# Substitutions in an antibody Fv against a bacterial DUF6036 domain-containing protein

Target, a bacterial DUF6036 domain-containing protein: MNRDFSELLRAFNDHKVDYLVVGAHALAAHGHVRATKDLDVWIRPEIENARRTLQALESYGAPLHDLTEKDLAVPGTVFQIGIPPLRIVILTRIDGVEFAVAWQDRLHTNFGNESAWVISLKHLIANKKASGRPQDLVDVQTIEDGLS

Starting Fv, with VH and VL each numbered sequentially: VH: EVQLQESGPSLVKPSQTLSLTCSVTGDSIKDQPWSWIRKFPGNKLEYMGYIGYDGSTKYHPSLKSRISITRDTSKNQHYLQLSSVTTEDTATYYCANTPQFYWGEGTLVTVSA VL: DIVLTQSPATLSVTPGDSVSLSCRASQSVYIFLHWYQQKSHESPRLLIKYAKMLDSGIPSRFSGSGSGTDFTLSINSVETEDFGMYFCQQSEDTLNTFGGGTKLEIK

The predicted pose of the binder on its target:
């Protein structure tokens, strides 16, 4: 796990942010490793969680620009920190799954020296099928074939 | 590392309530669903039920009138109570987190007069 | 309630034989079918998760196949430590269920 990614996750944990790691790092947590440039973090789109997320981002040292609690409290916001290969993407929505539903099946796992909340395999598959991009469909096939 | 350990009496008399404790280390019990599973003599496994991270419960229909799963998040423990036991409730009892495939060591409970 | 039916109930083999164990679900569980080995007085040991994914530390002679309702656990060249009980478990429903087990025993 990249050191910047671990520090972001620690800040989220310390500030009790409701979040789920999604995307390729979630795929890796389920045993299906592939190269990626991003850490994708999906947060609960709710005003109290948005406040905690902003506090965590400030503690991490992220440049917030014009980001507000309101932006993070509604589904559909994408906020990026840094550039590849160290880019962190904060999301308030993913395709195919509502946060409250995915949250019920969350997994608590290790990402390097830090613990993190990860989307369940069931909901990761639902997300990738709904997104439907070529890489997402390859990822679903990899999961279904039991390939590492 | 998450570890699960069952504790409680190994012998219970018929008509009594069987009470077991699962102690969890390495994770907070409020963050995961926790299950009770039993293995009968003859090697049949039965999923008894679970308590979710929000404290909600769901039980196997055959046990619904006799089972209670509760928790104490301050002690990081969850509990099984099974009332009105008979000799047919003799089994090895496991606590588990089935989404992450964690199992306790199991504890044998014999129901005998 | 999703019923899992394992067959055969008992399978008698000689070390070195290759075997297949069946698990059939009463309705689709997609890939959410898992295989365990259990020896006397031990906790279940996960072998295969999500129908086909070998768990960490499990020998490659174990493999899983199937999806939906029909699943197979295969053991290529059975070793003496492989004798014991084998169970399938579905997790499609949050109230999980288990198969009745297959006993793998020495002939």
């Amino acid at each position: 796990m990249n050191r910047d990614f671990s520090e972001l996750l620690r800040a989220f944990n310390d500030h009790k942010v409701d979040y789920l790691v999604v995307g390729a790092h979630a795929l890796a947590a389920h045993g299906h490793v592939r190269a990626t440039k991003d850490l994708d973090v999906w947060i609960r789109p709710e005003i109290e969680n948005a406040r905690r997320t902003l506090q965590a981002l400030e503690s991490y040292g992220a440049p917030l620009h014009d980001l507000t609690e309101k932006d993070l409290a509604v589904p559909g916001t994408v906020f990026q920190i840094g550039i590849p290969p160290l880019r962190i993407v904060i999301l308030t929505r993913i395709d195919g799954v509502e946060f409250a539903v995915a949250w019920q099946d969350r997994l608590h796992t290790n990402f390097g020296n830090e613990s993190a909340w990860v989307i369940s395999l069931k909901h990761l598959i639902a997300n990738k099928k709904a997104s439907g991009r070529p890489q997402d469909l390859v990822d679903v096939q990899t999961i279904e074939d039991g390939l590492s | 590392e998450v570890q699960l350990q069952e504790s409680g009496p190994s012998l219970v008399k018929p008509s009594q309530t069987l009470s077991l404790t699962c102690s969890v280390t390495g994770d907070s019990i409020k963050d995961q669903p926790w299950s009770w599973i039993r293995k009968f003599p003859g090697n049949k496994l039965e999923y008894m039920g679970y308590i979710g991270y929000d404290g909600s419960t769901k039980y196997h229909p055959s046990l619904k009138s006799r089972i209670s799963i509760t928790r104490d998040t301050s002690k990081n423990q969850h509990y099984l109570q099974l009332s009105s036991v008979t000799t047919e409730d003799t089994a090895t009892y496991y606590c588990a987190n089935t989404p992450q495939f964690y199992w306790g060591e199991g504890t044998l409970v014999t129901v005998s007069a | 309630d999703i019923v899992l039916t394992q067959s055969p109930a008992t399978l008698s083999v000689t070390p070195g034989d290759s075997v297949s164990l069946s698990c059939r679900a009463s309705q689709s569980v997609y890939i959410f079918l898992h295989w365990y080995q259990q020896k006397s007085h031990e906790s279940p040991r996960l072998l295969i998760k999500y129908a086909k994914m070998l768990d960490s530390g499990i020998p490659s002679r174990f493999s899983g196949s199937g999806s939906g309702t029909d699943f197979t656990l295969s053991i290529n060249s059975v070793e003496t430590e492989d004798f014991g009980m084998y169970f399938c478990q579905q997790s499609e429903d949050t109230l999980n269920t288990f198969g009745g087990g297959t006993k793998l025993e020495i002939k």

All structures and binding effects here were inferred by computation, not observed experimentally.

## Design 1: VL Tyr50 to Phe

Predicted affinity fell sharply with VL Tyr50 to Phe. In the starting Fv, this CDR-L2 tyrosine rested against target Leu121, but the variant could not be placed reliably on the target. Phenylalanine lacks only the hydroxyl, so the ring's polarity may have mattered. The starting Fv remained the running best.

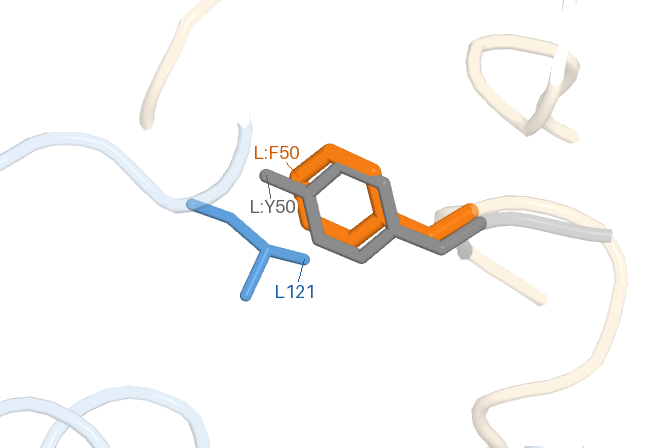
VL Tyr50 to Phe beside target Leu121, overlaid on the earlier pose, with the old side chain gray, the new one orange and target residues blue. Each close-up shows one of several predicted models, with close polar atoms joined by dashes; some don't hold up in repeat predictions, and the text doesn't count them.

## Design 2: VL Tyr50 to Leu

VL Tyr50 to Leu brought a large predicted loss and was dropped. Leucine might seem a natural partner for target Leu121, yet no dependable binding geometry emerged. Together with the phenylalanine result, this suggested that hydrophobicity alone was insufficient here.

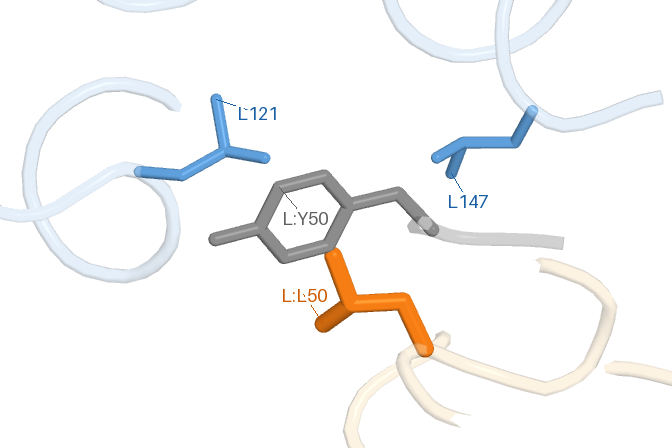
VL Tyr50 to Leu, with target Leu121 and Leu147.

## Design 3: VL Glu92 to Ala

The calculation strongly disfavored VL Glu92 to Ala. This CDR-L3 glutamate had formed a salt bridge with Lys122 on a target helix, which a methyl group cannot do. The variant's placement was uncertain, consistent with the charge pair helping to anchor the Fv. Glutamate stayed.

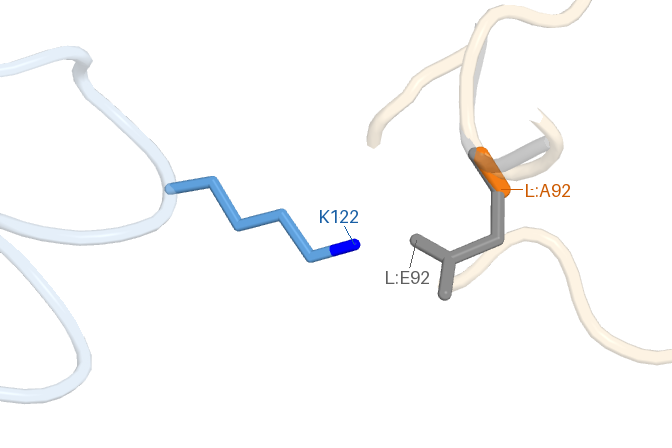
VL Glu92 to Ala near target Lys122, overlaid on the earlier pose.

## Design 4: VH Gln100 to Glu

With VH Gln100 to Glu, predicted binding was much weaker. The CDR-H3 glutamine had lain against Leu107 on a target strand, whereas the variant had no trustworthy pose. The two side chains are similar in shape, so the cost plausibly came from putting a charge beside a hydrophobic residue or losing the amide's hydrogen-bond donor. The substitution was discarded.

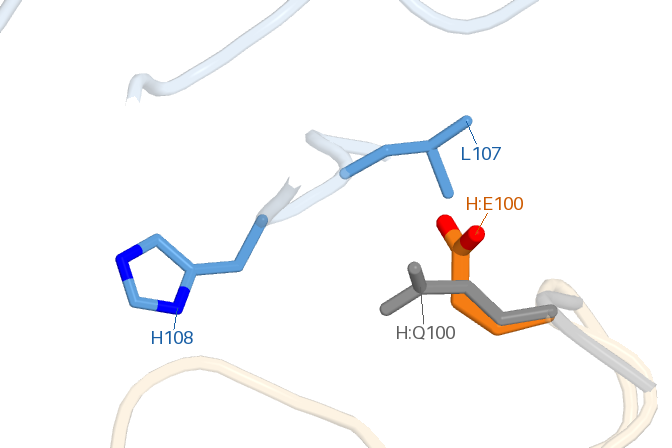
VH Gln100 to Glu near target Leu107 and His108, overlaid on the earlier pose.

## Design 5: VH Asp31 to Asn

VH Asp31 to Asn gave a predicted gain and became part of the running best. In CDR-H1, aspartate had touched target Trp117; asparagine kept that contact and also met target His108. A neutral amide is cheaper to remove from water than a carboxylate, which may have let it settle against these aromatic side chains.

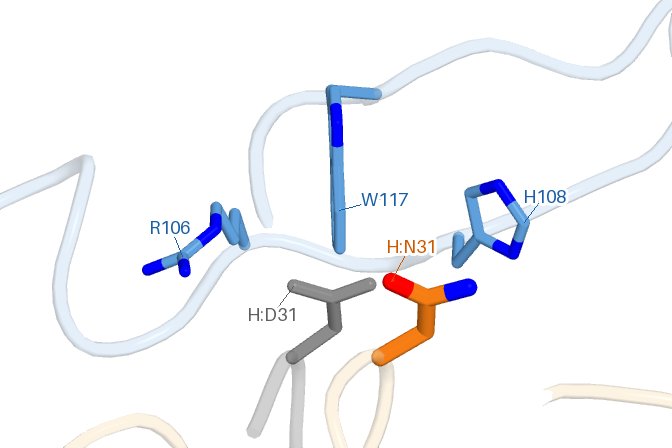
VH Asp31 to Asn, with target Arg106, His108 and Trp117.

## Design 6: VH Gln100 to Glu, alongside VH Asn31

On the new running best, VH Gln100 to Glu again caused a large predicted loss and was rejected. Here the glutamine both contacted target Leu107 and hydrogen-bonded to the backbone of target His108. Glutamate left the complex poorly defined. If that bond relied on the amide as donor, a carboxylate could not have replaced it.

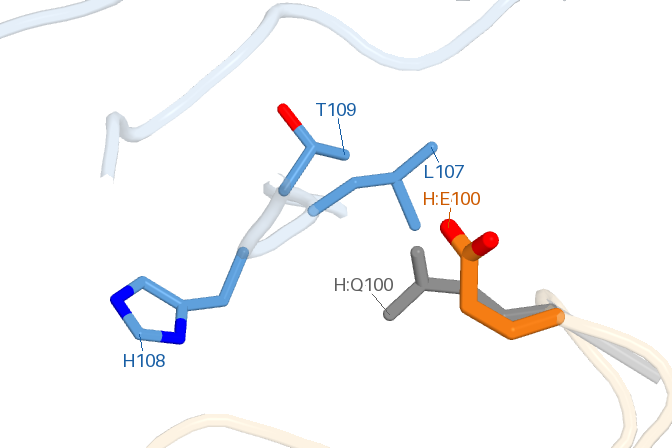
VH Gln100 to Glu near target Leu107, His108 and Thr109, overlaid on the earlier pose.

## Design 7: VH Gln100 to Tyr

The modelled interaction got weaker with VH Gln100 to Tyr. Tyrosine made no lasting contact, giving up both the packing against target Leu107 and the bond to the target His108 backbone. VL Lys52 gained a hydrogen bond to the backbone of target Glu144, apparently too little compensation. The bulky ring probably could not reproduce the amide's fit, and glutamine was retained.

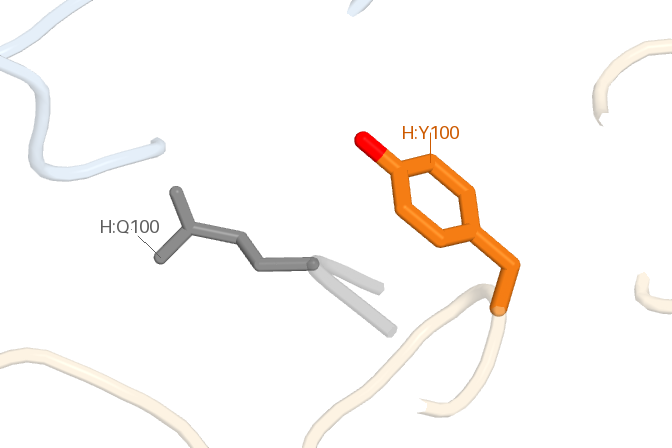
VH Gln100 to Tyr, with the earlier Fv overlaid on the new pose and no target residue close enough to draw.

## Design 8: VH Asp27 to Thr

Predicted affinity dropped steeply after VH Asp27 to Thr. The CDR-H1 aspartate had hydrogen-bonded to target His108. Threonine found no consistent partner, and the Fv adopted a different pose, suggesting that the carboxylate helped set its orientation. The running best was unchanged.

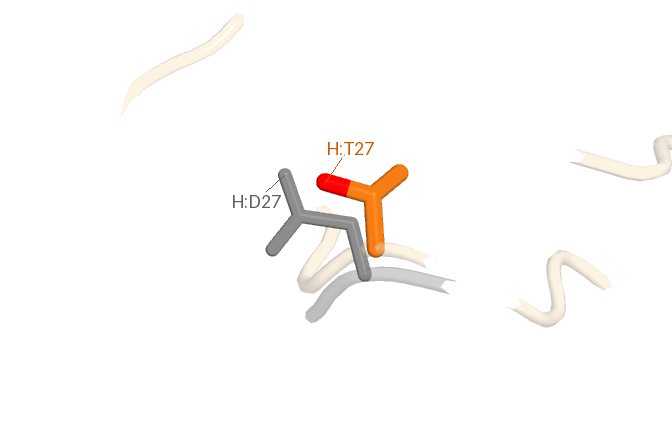
VH Asp27 to Thr, with the earlier Fv overlaid on the new pose and no target residue within drawing range.

## Design 9: VL Tyr30 to Ser

VL Tyr30 to Ser was heavily disfavored by the calculation and was not kept. This CDR-L1 tyrosine had lain across target Ile125 and Glu144 while hydrogen-bonding to target Lys129 and Glu144. Serine held none of these contacts, the pose shifted, and neighboring VL Ile31 lost touch with target Glu144. A hydroxyl seemingly achieved little without the ring's reach and surface.

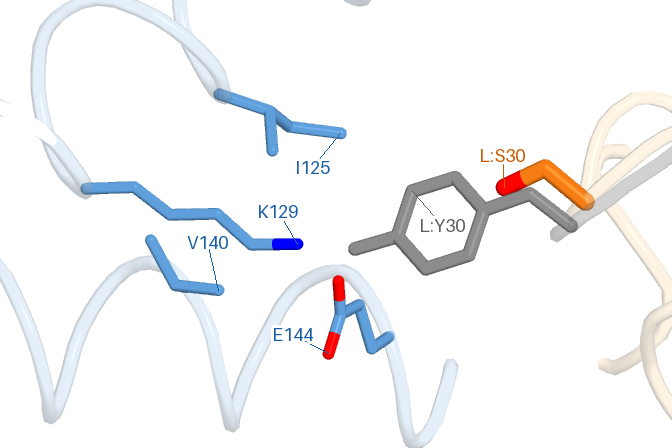
VL Tyr30 to Ser, with target Ile125, Lys129, Val140 and Glu144.

## Design 10: VL Phe32 to Trp

VL Phe32 to Trp left predicted binding essentially unchanged. The CDR-L1 phenylalanine had leaned on target Lys122, and the larger indole also reached target Leu121 and Ile125. The contacts did not explain why broader packing brought no benefit. The running best kept phenylalanine.

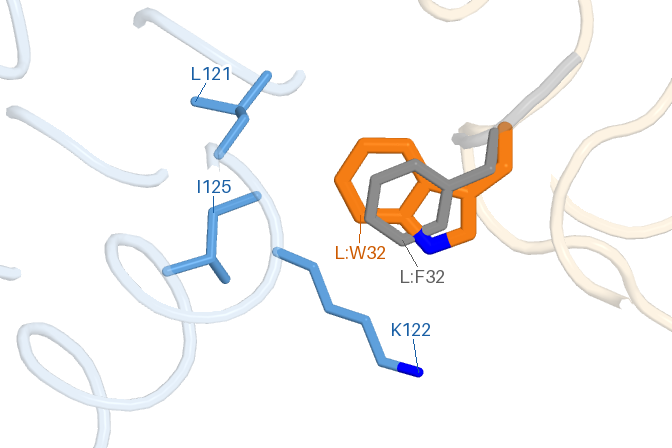
VL Phe32 to Trp, with target Leu121, Lys122 and Ile125.

## Design 11: VL Tyr50 to His

Predicted affinity rose with VL Tyr50 to His, which joined VH Asn31 in the running best. Histidine sat against target Leu121 as tyrosine had, so the contacts alone did not account for the gain. Both residues are aromatic and can hydrogen-bond through their side chains, a combination phenylalanine and leucine lack. A preference for a polar ring would fit all four residues, although no hydrogen bond to the target appeared here.

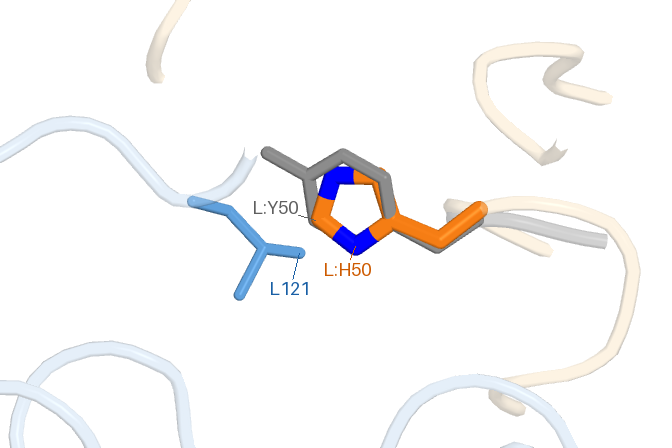
VL Tyr50 to His beside target Leu121.

## Design 12: VL Phe32 to Glu

A large predicted loss followed VL Phe32 to Glu, so phenylalanine stayed. Glutamate might have paired with target Lys122, but it formed no persistent contact. VH Gln100 also lost its packing against target Leu107, while VL Lys52 gained a hydrogen bond to the target Glu144 backbone. Since tryptophan was tolerated, this position probably needed a broad nonpolar face against the lysine's hydrocarbon stem.

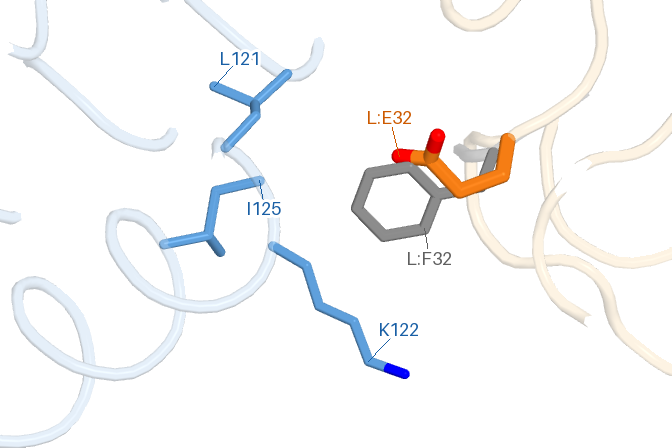
VL Phe32 to Glu, with target Leu121, Lys122 and Ile125.

## Design 13: VH Asn31 to Thr

VH Asn31 to Thr made the modelled interaction far weaker. Asparagine had nestled against target His108 and Trp117, but threonine yielded no reliable complex to inspect. Being neutral was evidently not enough. Threonine branches at its beta carbon and may have fitted less well than the shape shared by aspartate and asparagine. Asparagine was retained.

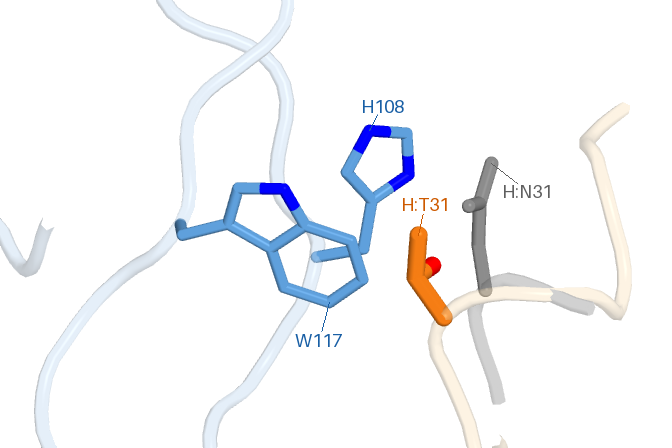
VH Asn31 to Thr near target His108 and Trp117, overlaid on the earlier pose.

## Design 14: VL Tyr30 to Gln

Predicted binding was far weaker with VL Tyr30 to Gln, which was set aside. In the running best, tyrosine covered target Ile125 and Glu144 and hydrogen-bonded to the latter. Glutamine reaches farther than serine and can also donate a hydrogen bond, yet the Fv's position became uncertain. Both results pointed to a need for the aromatic ring.

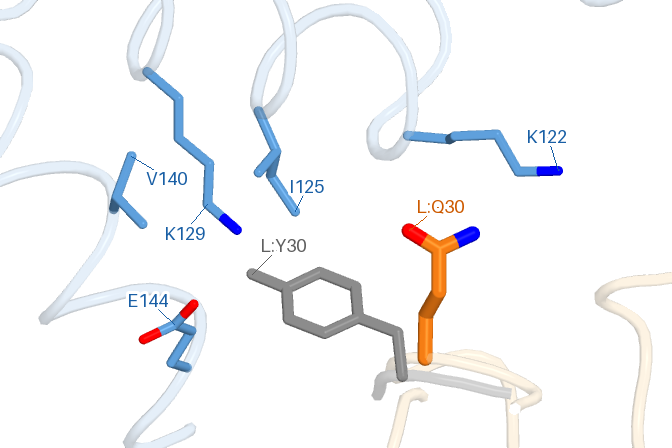
VL Tyr30 to Gln near target Ile125, Lys129 and Glu144, overlaid on the earlier pose.

## Design 15: VL Thr94 to Lys

The calculation favored VL Thr94 to Lys, and it was carried into the running best. This CDR-L3 threonine had made no sustained contact with the target, whereas lysine formed a salt bridge with target Asp105. The long, positively charged side chain likely helped by reaching a new partner without sacrificing an existing contact.

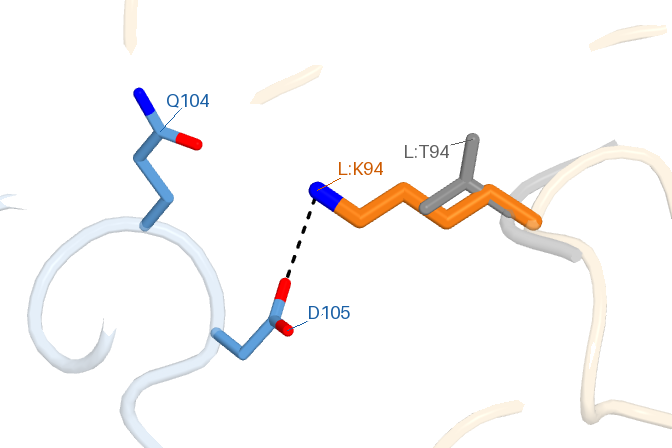
VL Thr94 to Lys, with target Gln104 and Asp105.

## The resulting Fv

The best design overall combined VH Asp31 to Asn, VL Tyr50 to His and VL Thr94 to Lys. Its predicted binding was much stronger than that of the starting Fv, and its interface was modelled with confidence.

Final sequence: VH: EVQLQESGPSLVKPSQTLSLTCSVTGDSIKNQPWSWIRKFPGNKLEYMGYIGYDGSTKYHPSLKSRISITRDTSKNQHYLQLSSVTTEDTATYYCANTPQFYWGEGTLVTVSA VL: DIVLTQSPATLSVTPGDSVSLSCRASQSVYIFLHWYQQKSHESPRLLIKHAKMLDSGIPSRFSGSGSGTDFTLSINSVETEDFGMYFCQQSEDKLNTFGGGTKLEIK

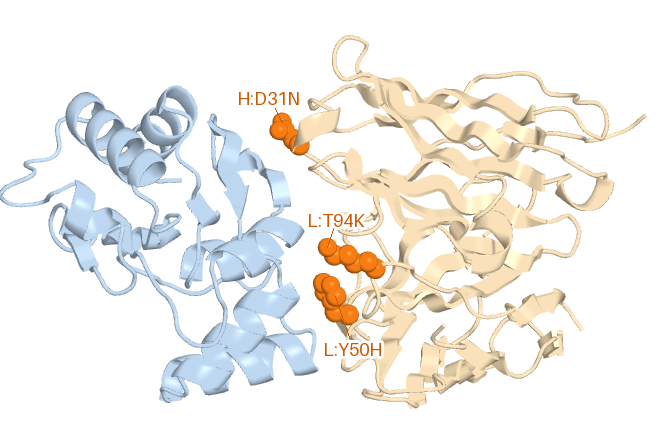
The final complex, with the target pale blue, the Fv pale orange and the substituted side chains VH Asn31, VL His50 and VL Lys94 as orange spheres.

## What the predictions favored against this target

Along the target's strands, the predictions favored closely fitted polar side chains: VH Asp27 bonding to target His108, VH Asn31 against target His108 and Trp117, and the VH Gln100 amide meeting target Leu107 and the His108 backbone.

On the target's helices, they favored rings and complementary charges. The rings were VL Tyr30 over target Ile125 and Glu144, Phe or Trp at VL position 32 against target Lys122, and a polar aromatic, preferably His, at VL position 50 beside target Leu121. VL Glu92 and VL Lys94 paired with target Lys122 and Asp105, respectively. VH Tyr53 and VL Ile31, Lys52 and Met53 also touched the target but were never varied, so their preferences remained unknown.

The calculations argued against replacing the VL rings with the nonaromatic residues tried, putting Phe at VL position 50, removing the carboxylate of VH Asp27 or VL Glu92, placing Thr at VH position 31, or exchanging VH Gln100 for an acid or a bulky ring. The predicted gains came from modest changes at existing contacts and from giving an unengaged position an oppositely charged partner.